# Side-chain chemistry at a nanobody interface with an Hpt domain

A largely helical surface that mixes methionines and tyrosines with charged residues poses a chemical problem: a binder must cover the nonpolar parts without stranding the charges beside them. Here the surface belongs to an Hpt domain-containing protein from Catenulispora, possibly one domain of it, and the binder is a nanobody. All structures and outcomes below come from computation, and no affinity has been measured.

Target sequence: MAREEPSEIGDEPVSRAHLSRMRAEVGDATLHRYAQAYLDLLPERLDRIGRAISAADAAEAERVIVDLQVSSRMLGTRRLAAALTELESSVHAGLLPSTVQFARVRTEARLVAEVVREAMDDGPRSHGPGP

Starting nanobody: QVQLVETGGGSVQAGDSLTLSCAASERTDSAYVLGWYRQVPGKEREPVAALILVLGTTNYADSVEGRFTISRDNAKNTMYLRMSSLKPEDTAVYYCAAFRISSSGDFYFYWGQGTQVTVSS

Predicted structure:
């Protein structure tokens, strides 16, 4: 008997079940475009957040953090979304986020990128016979 | 609750252009993926185009790439599908759609009622 449900929230960088549901709803091609665009923009978005924090530009930091939160949530990235929420709360309150808070965001983003890239390589071709 | 209404369908000749519109009853923020789908009777509904707002990118089915363009007017809360070089194979009911994920991870899907596009030889 399993000790708990396999879908425990927050244990994985990217929910593979969530990605499968997104694929079913928006189609494989749209999911791949989403994932590729997300991965392509991720380093730039992290750099922009870092620069905005360094420049004490709270409005810019909040804009990029929120965009990253929204796009990450769509891919089922609860851990990264949580780290971004903590960072956003500090910026919104007018506080300078700690280096630890931003370091956590960068770490989680790296893990997300690895899993998303891997999951796109295992796309529908691995589900069974093609058309 | 978002309501979507398509307009702009009709009958045209092969080679013509047509623009479909999809008006949303509420503002669709950047959390949405917006799209157009089509369905030929007796076949499954297929994706045609998607607009991924938060990432600033689009996607198209191979059969329409280079001929169709999805776009949006944020001020009017309206999405468009500009269809050029239409072919008889493009004949279908076209549906607009809007998809988002809530902060709790729930998917929300909204569909229009559809508009007929008929392309004659």
């Amino acid at each position: 008997m399993a000790r708990e449900e396999p879908s425990e929230i927050g244990d994985e960088p990217v929910s593979r079940a969530h990605l499968s549901r997104m694929r079913a709803e928006v189609g494989d091609a749209t999911l791949h475009r989403y994932a590729q665009a997300y991965l392509d923009l991720l380093p730039e978005r992290l750099d922009r957040i870092g620069r905005a924090i360094s420049a004490a530009d709270a409005a810019e930091a909040e804009r990029v953090i929120v965009d990253l939160q929204v796009s990450s949530r769509m891919l089922g990235t609860r851990r990264l979304a949580a780290a971004l929420t903590e960072l956003e709360s500090s910026v919104h309150a007018g506080l300078l986020p700690s280096t630890v808070q931003f370091a956590r965001v960068r770490t989680e983003a790296r893990l997300v990128a690895e899993v998303v890239r891997e999951a796109m390589d295992d796309g529908p071709r691995s589900h069974g016979p093609g058309p | 609750q978002v309501q979507l209404v398509e307009t702009g369908g009709g009958s045209v000749q092969a080679g013509d252009s047509l623009t479909l519109s999809c008006a949303a009853s509420e503002r669709t923020d950047s959390a949405y993926v917006l799209g157009w789908y089509r369905q030929v009777p007796g076949k499954e509904r297929e994706p045609v185009a998607a607009l991924i707002l938060v990432l600033g990118t689009t996607n198209y089915a191979d059969s329409v790439e280079g001929r169709f363009t999805i776009s949006r007017d944020n001020a009017k809360n309206t999405m468009y599908l500009r269809m050029s070089s239409l072919k008889p194979e493009d004949t279908a009911v076209y549906y607009c759609a809007a998809f988002r994920i809530s902060s709790s991870g729930d998917f929300y899907f909204y569909w229009g009622q559809g508009t007929q596009v008929t392309v004659s030889s």

Numbering runs sequentially along each chain, without an antibody scheme. Every substitution is in the binder, and each trial is made on the running best and compared with it.

## The CDR2 and CDR3 contact surfaces

Trial 1, A50Y+F99I+I101R+F107Q, ranks far worse than the starting design. In the original CDR3, Phe99 rests on target Val26, Ile101 on target His18, Arg73 and Met74, and Phe107 on target His18, Arg21 and Met22. The variant, which also enlarges Ala50 near target Thr30, cannot be placed reliably. Lost nonpolar packing is a plausible cause.

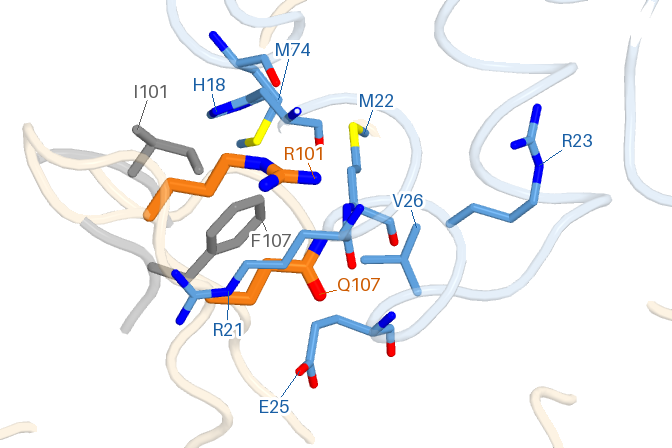
F107Q and I101R laid onto the earlier pose near target His18, Met22 and Met74, with old side chains gray, new ones orange and target residues blue. Here and below, any dashes link polar atoms that lie close in one sampled model; the text goes by what most predictions agree on, which may be fewer bonds.

In trial 2, I52T+L55I+N59Y+F107L, predicted affinity decreases sharply. In CDR2, Thr52 loses target Arg33, while Tyr59 keeps it. Leu55 lies against target Tyr34, Ala37, Tyr38, Leu41 and Ser71, but isoleucine, branched nearer the backbone, misses Ala37 and Leu41. Leu107 retains only target His18. Packing thus thins in both loops.

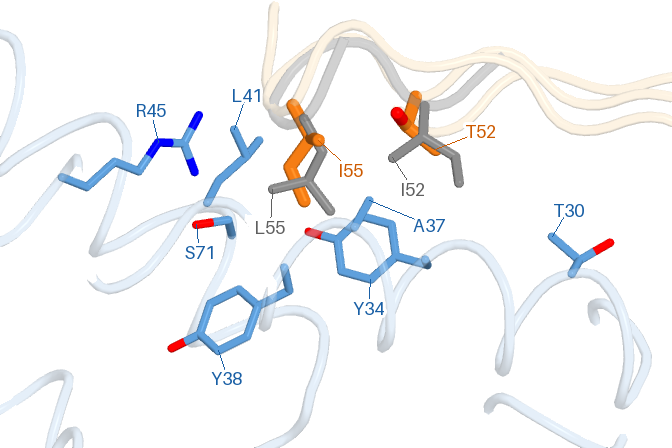
L55I and I52T with target Tyr34, Ala37, Tyr38 and Leu41.

Trial 3, L55D+F107M, is expected to hurt greatly. Asp55 makes no lasting contact, as might be expected of a short carboxylate facing a mostly nonpolar patch. Met107 keeps target His18 and Arg21 but loses Met22.

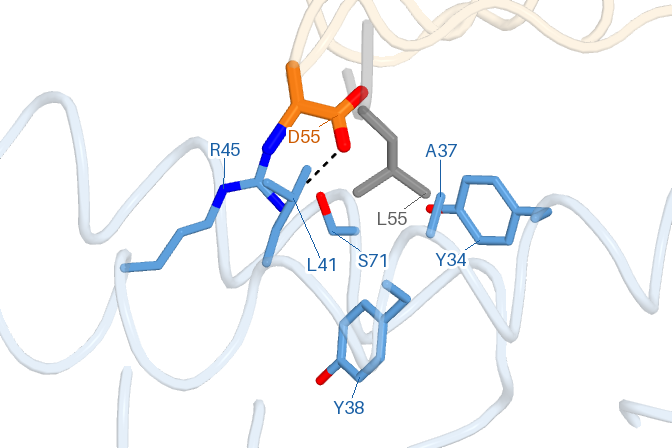
L55D with target Tyr34, Tyr38 and Leu41.

R100H+F109D, in trial 4, also ranks much worse. In CDR3, Arg100 only grazes target Met74, and histidine loses that contact. Phe109 packs against target Glu25, whereas Asp109 brings a negative charge close to it, suggesting repulsion as part of the cost.

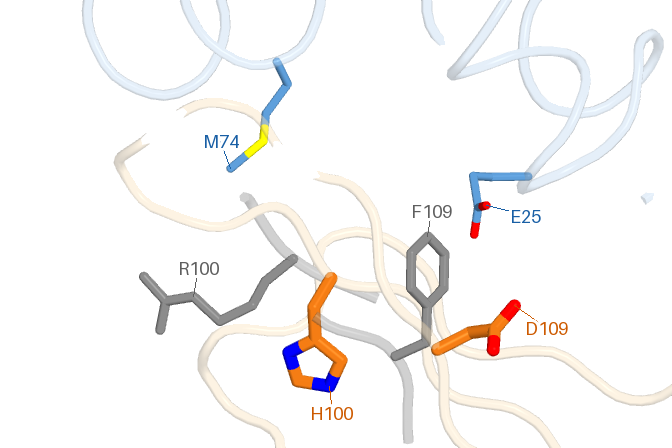
F109D and R100H with target Glu25 and Met74.

## Around target Tyr34

With L55F+S102D in trial 5, predicted affinity increases, and the variant becomes the running best. Phe55 meets the same residues as leucine, but its broad ring may cover target Tyr34 and Tyr38 more fully. Asp102, like serine, only brushes target Arg73, although its charge is complementary. Elsewhere, binder framework Tyr37 gains a hydrogen bond to the backbone of target Glu25, and binder Val54 loses its backbone bond to target Arg45. Both substitutions carry forward, their separate contributions unknown.

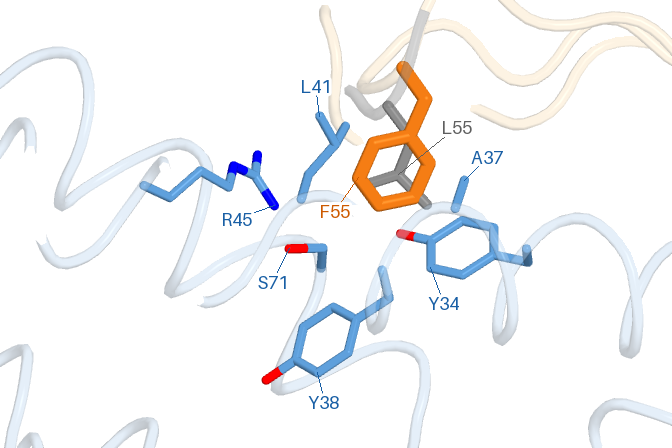
L55F with target Tyr34, Ala37, Tyr38 and Leu41.

Trial 6, V33Y+T57E, ranks far worse. Val33 in CDR1 sits against target Tyr34, while Thr57 in CDR2 scarcely reaches target Arg33. No dependable binding mode emerges for the variant. Tyrosine may crowd the valine's space, but the glutamate could also be responsible.

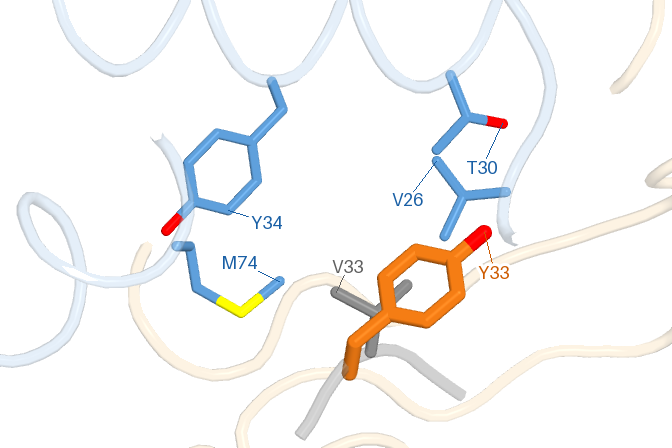
V33Y with target Val26, Thr30, Tyr34 and Met74.

## CDR3 and the target's methionine patch

Predicted affinity decreases steeply in trial 7, S30D+F107V. Ser30 in CDR1 hydrogen-bonds to target Asp67, so aspartate would pair like charges there. Valine probably cannot span target His18, Arg21, Met22 and Met74 as Phe107 does. Both explanations are tentative because the variant's position is unresolved.

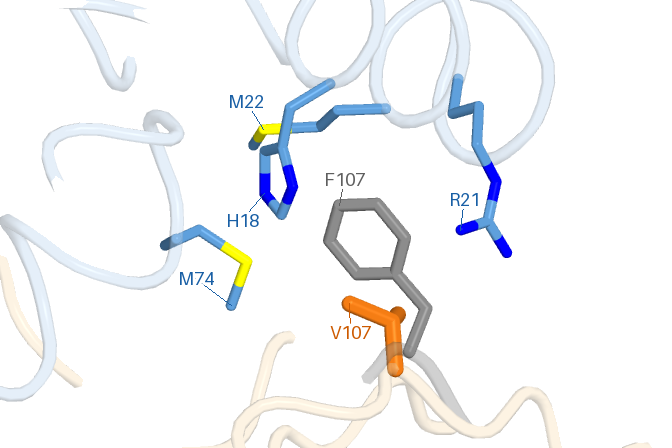
F107V laid onto the earlier pose, with target His18, Arg21, Met22 and Met74.

Trial 8, G105R+F107W, is expected to hurt badly. Trp107 keeps the phenylalanine's partners, although neighboring binder Phe99 loses target Met22. Gly105 lightly touches target His18, whereas Arg105 lies against the similarly charged target Arg78. Repulsion, lost glycine flexibility or the larger ring could each contribute.

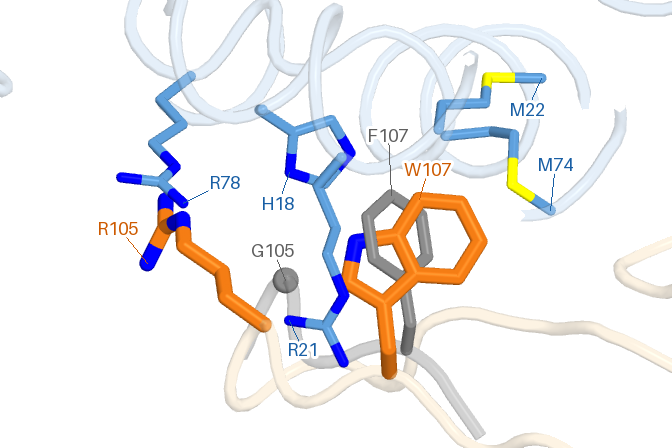
F107W and G105R with target His18, Met22, Met74 and Arg78.

A31I+F55P+T57E+F107D ranks far worse in trial 9, and the modelled complex is unreliable. Binder Ala31 and Thr57 make only marginal contacts, but Phe55 and Phe107 pack extensively. Exchanging those rings for proline and aspartate probably undermines both the target's tyrosine patch and its methionine patch.

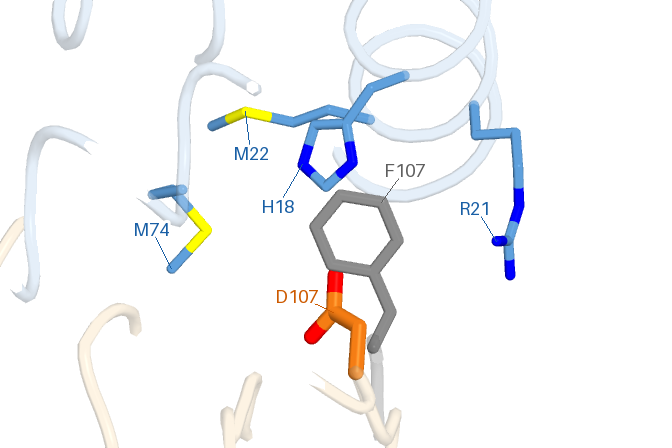
F107D laid onto the earlier pose, with target His18, Arg21, Met22 and Met74.

Trial 10, F99L+I101F, brings a large decrease in predicted affinity. Phe99 covers target Met22, Glu25, Val26 and Met74, while Ile101 meets target Arg73 and Met74. Moving the ring from position 99 to 101 preserves nonpolar character, yet leaves no trustworthy placement. Shape may therefore matter here, though the pair does not reveal which position objects.

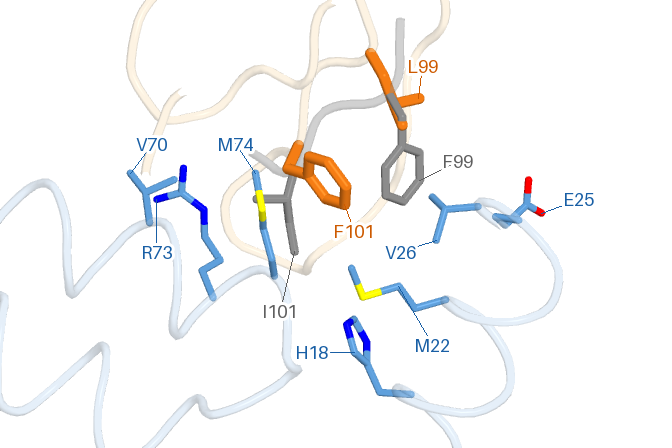
I101F and F99L with target Met22, Val26, Arg73 and Met74.

Trial 11, I52P+S103A+S104Y+F107Y, ranks much worse and likewise yields no credible complex. Binder Ser103 and Ser104 contribute little contact, and tyrosine retains the ring at 107. Proline, however, replaces Ile52, which packs against target Arg33 and Tyr34, and might distort CDR2. The cause is not isolated.

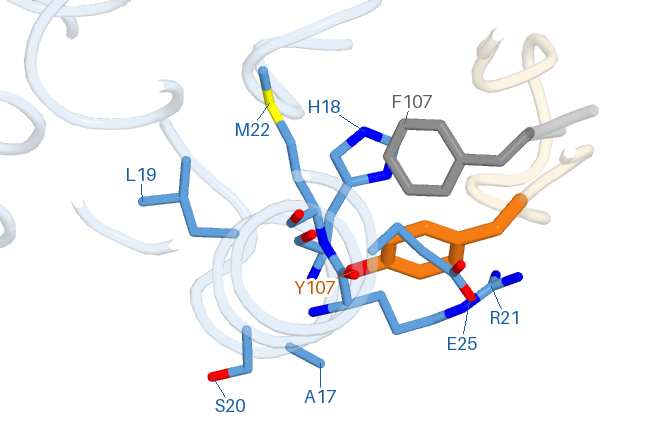
F107Y laid onto the earlier pose, with target His18, Arg21, Met22 and Glu25.

## CDR2 along the target's Arg33 helix

T58D+N59L, in trial 12, is expected to hurt, though less severely. Asp58 loses threonine's light contact with target Arg33 despite its opposite charge. Position 59 shifts from target Ala29 to Arg33, while binder Ile52 loses Arg33 and binder Tyr37 loses its hydrogen bond. Some contacts with target Arg45 appear, suggesting that the binder settles differently.

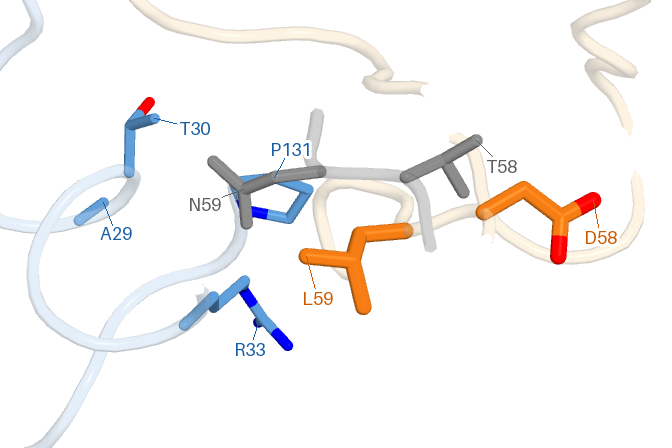
N59L and T58D with target Ala29, Thr30 and Arg33.

Trial 13, F55L+F99I, ranks far worse. The restored Leu55 keeps most of the ring's partners but misses target Ser71. Ile99 retains target Val26 and loses Met22, Glu25 and Met74. Reduced coverage of the methionines may add to any cost of reverting position 55.

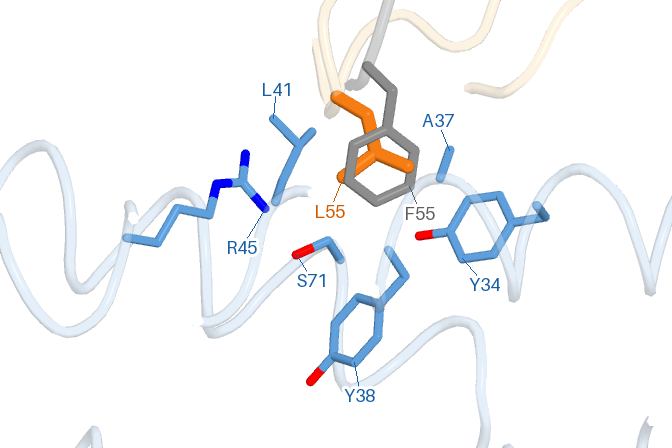
F55L with target Tyr34, Tyr38, Leu41 and Ser71.

## The center and rim of the interface

In trial 14, F99L+F107Y, predicted affinity increases, giving a new running best that carries both substitutions. Leu99 loses target Met22 and Glu25 but, unlike isoleucine, still reaches Met74 as well as Val26. Tyr107 preserves the ring's packing and adds a hydrogen bond to the backbone of target Met74, while binder Gly105 gains a backbone bond to target His18. These bonds may explain the gain. Each substitution appeared earlier in a poorly ranked variant, so the losses in trials 10 and 11 probably depend on the accompanying changes.

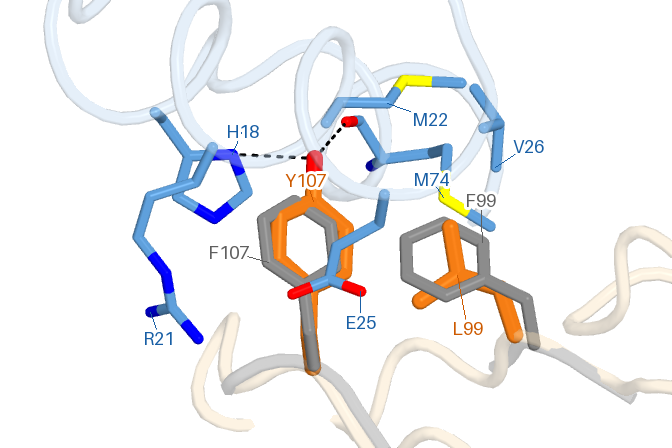
F107Y and F99L with target His18, Met22, Val26 and Met74.

Trial 15, A50I+I52F+F55E+T58I, is expected to hurt greatly, and its placement is uncertain. Larger side chains replace Ala50, against target Thr30, and Ile52, against target Arg33 and Tyr34, risking crowding. Isoleucine also replaces Thr58, whose backbone bonds to target Arg33. Glu55 puts an acid where the ring meets the target's tyrosines, echoing trial 3.

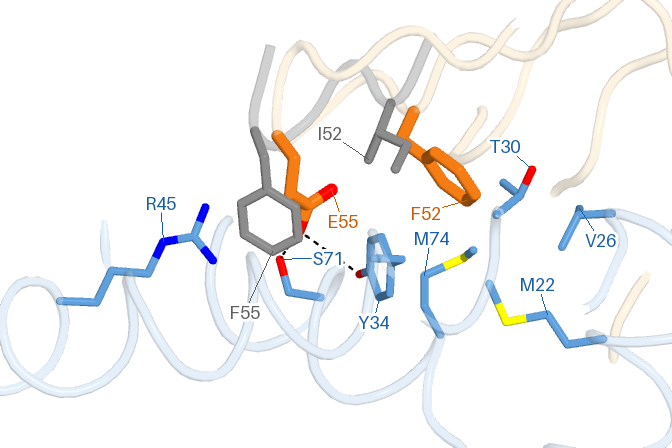
F55E and I52F with target Thr30, Tyr34, Arg45 and Ser71.

Trial 16, T57L+S103R+Y108S+F109M, ranks better and becomes the running best. Leu57 only skims target Arg33 and Ala37, position 108 remains out of steady contact, and Met109 maintains packing on target Glu25. Arg103 trades serine's backbone hydrogen bond to target Arg73 for packing against that residue, despite their like charges. These contacts do not readily explain the gain. A shift in CDR1 may contribute: binder Tyr32 now packs on target Tyr34 and Val70 and hydrogen-bonds to the Val70 backbone, although binder Ser30 loses its bond to target Asp67.

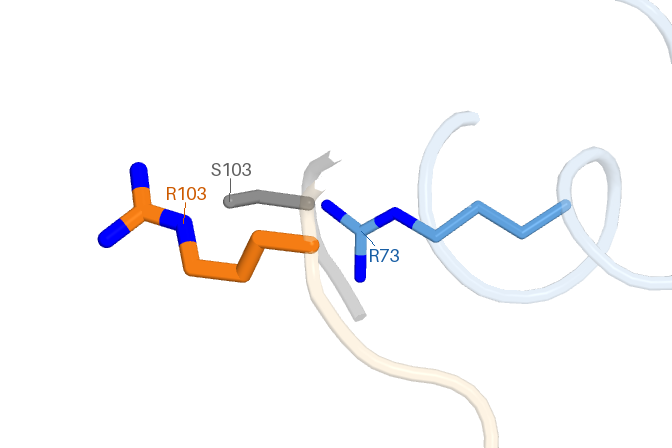
S103R with target Arg73.

## What the target asks of a binder

The design from trial 16 is the overall best. It carries L55F+T57L+F99L+S102D+S103R+F107Y+Y108S+F109M, ranks far better than the start and has a confidently predicted interface.

Final nanobody: QVQLVETGGGSVQAGDSLTLSCAASERTDSAYVLGWYRQVPGKEREPVAALILVFGLTNYADSVEGRFTISRDNAKNTMYLRMSSLKPEDTAVYYCAALRIDRSGDYSMYWGQGTQVTVSS

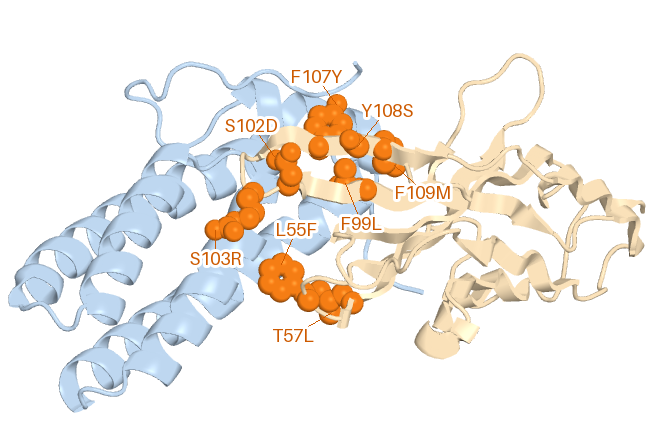
The final complex, with the target pale blue, the binder pale orange and side chains that differ from the start as orange spheres.

The predictions favor nonpolar coverage of two patches. On the target's Tyr34, Ala37, Tyr38 and Leu41, they favor phenylalanine at binder position 55, supported by Ile52 and Val54. Around target Met22 and Met74, they favor leucine or phenylalanine at 99, isoleucine at 101 and a ring at 107, with tyrosine in the best designs. Binder Tyr32 and Val33 also meet target Met74.

Polar groups complete the modelled interface. Binder Tyr37 and Tyr107 hydrogen-bond to target Glu25, binder Asn59 to target Thr30, and the binder Thr58 backbone to target Arg33. An uncharged side chain such as methionine suits position 109.

The predictions disfavor variants with acids at 55, 107 or 109, nonaromatic residues at 107, isoleucine at 99, proline in CDR2, or added bulk at 33, 50, 52 or 101. Like charges deserve caution, although Arg103 is tolerated. Because every trial combines substitutions, each of these preferences remains an inference.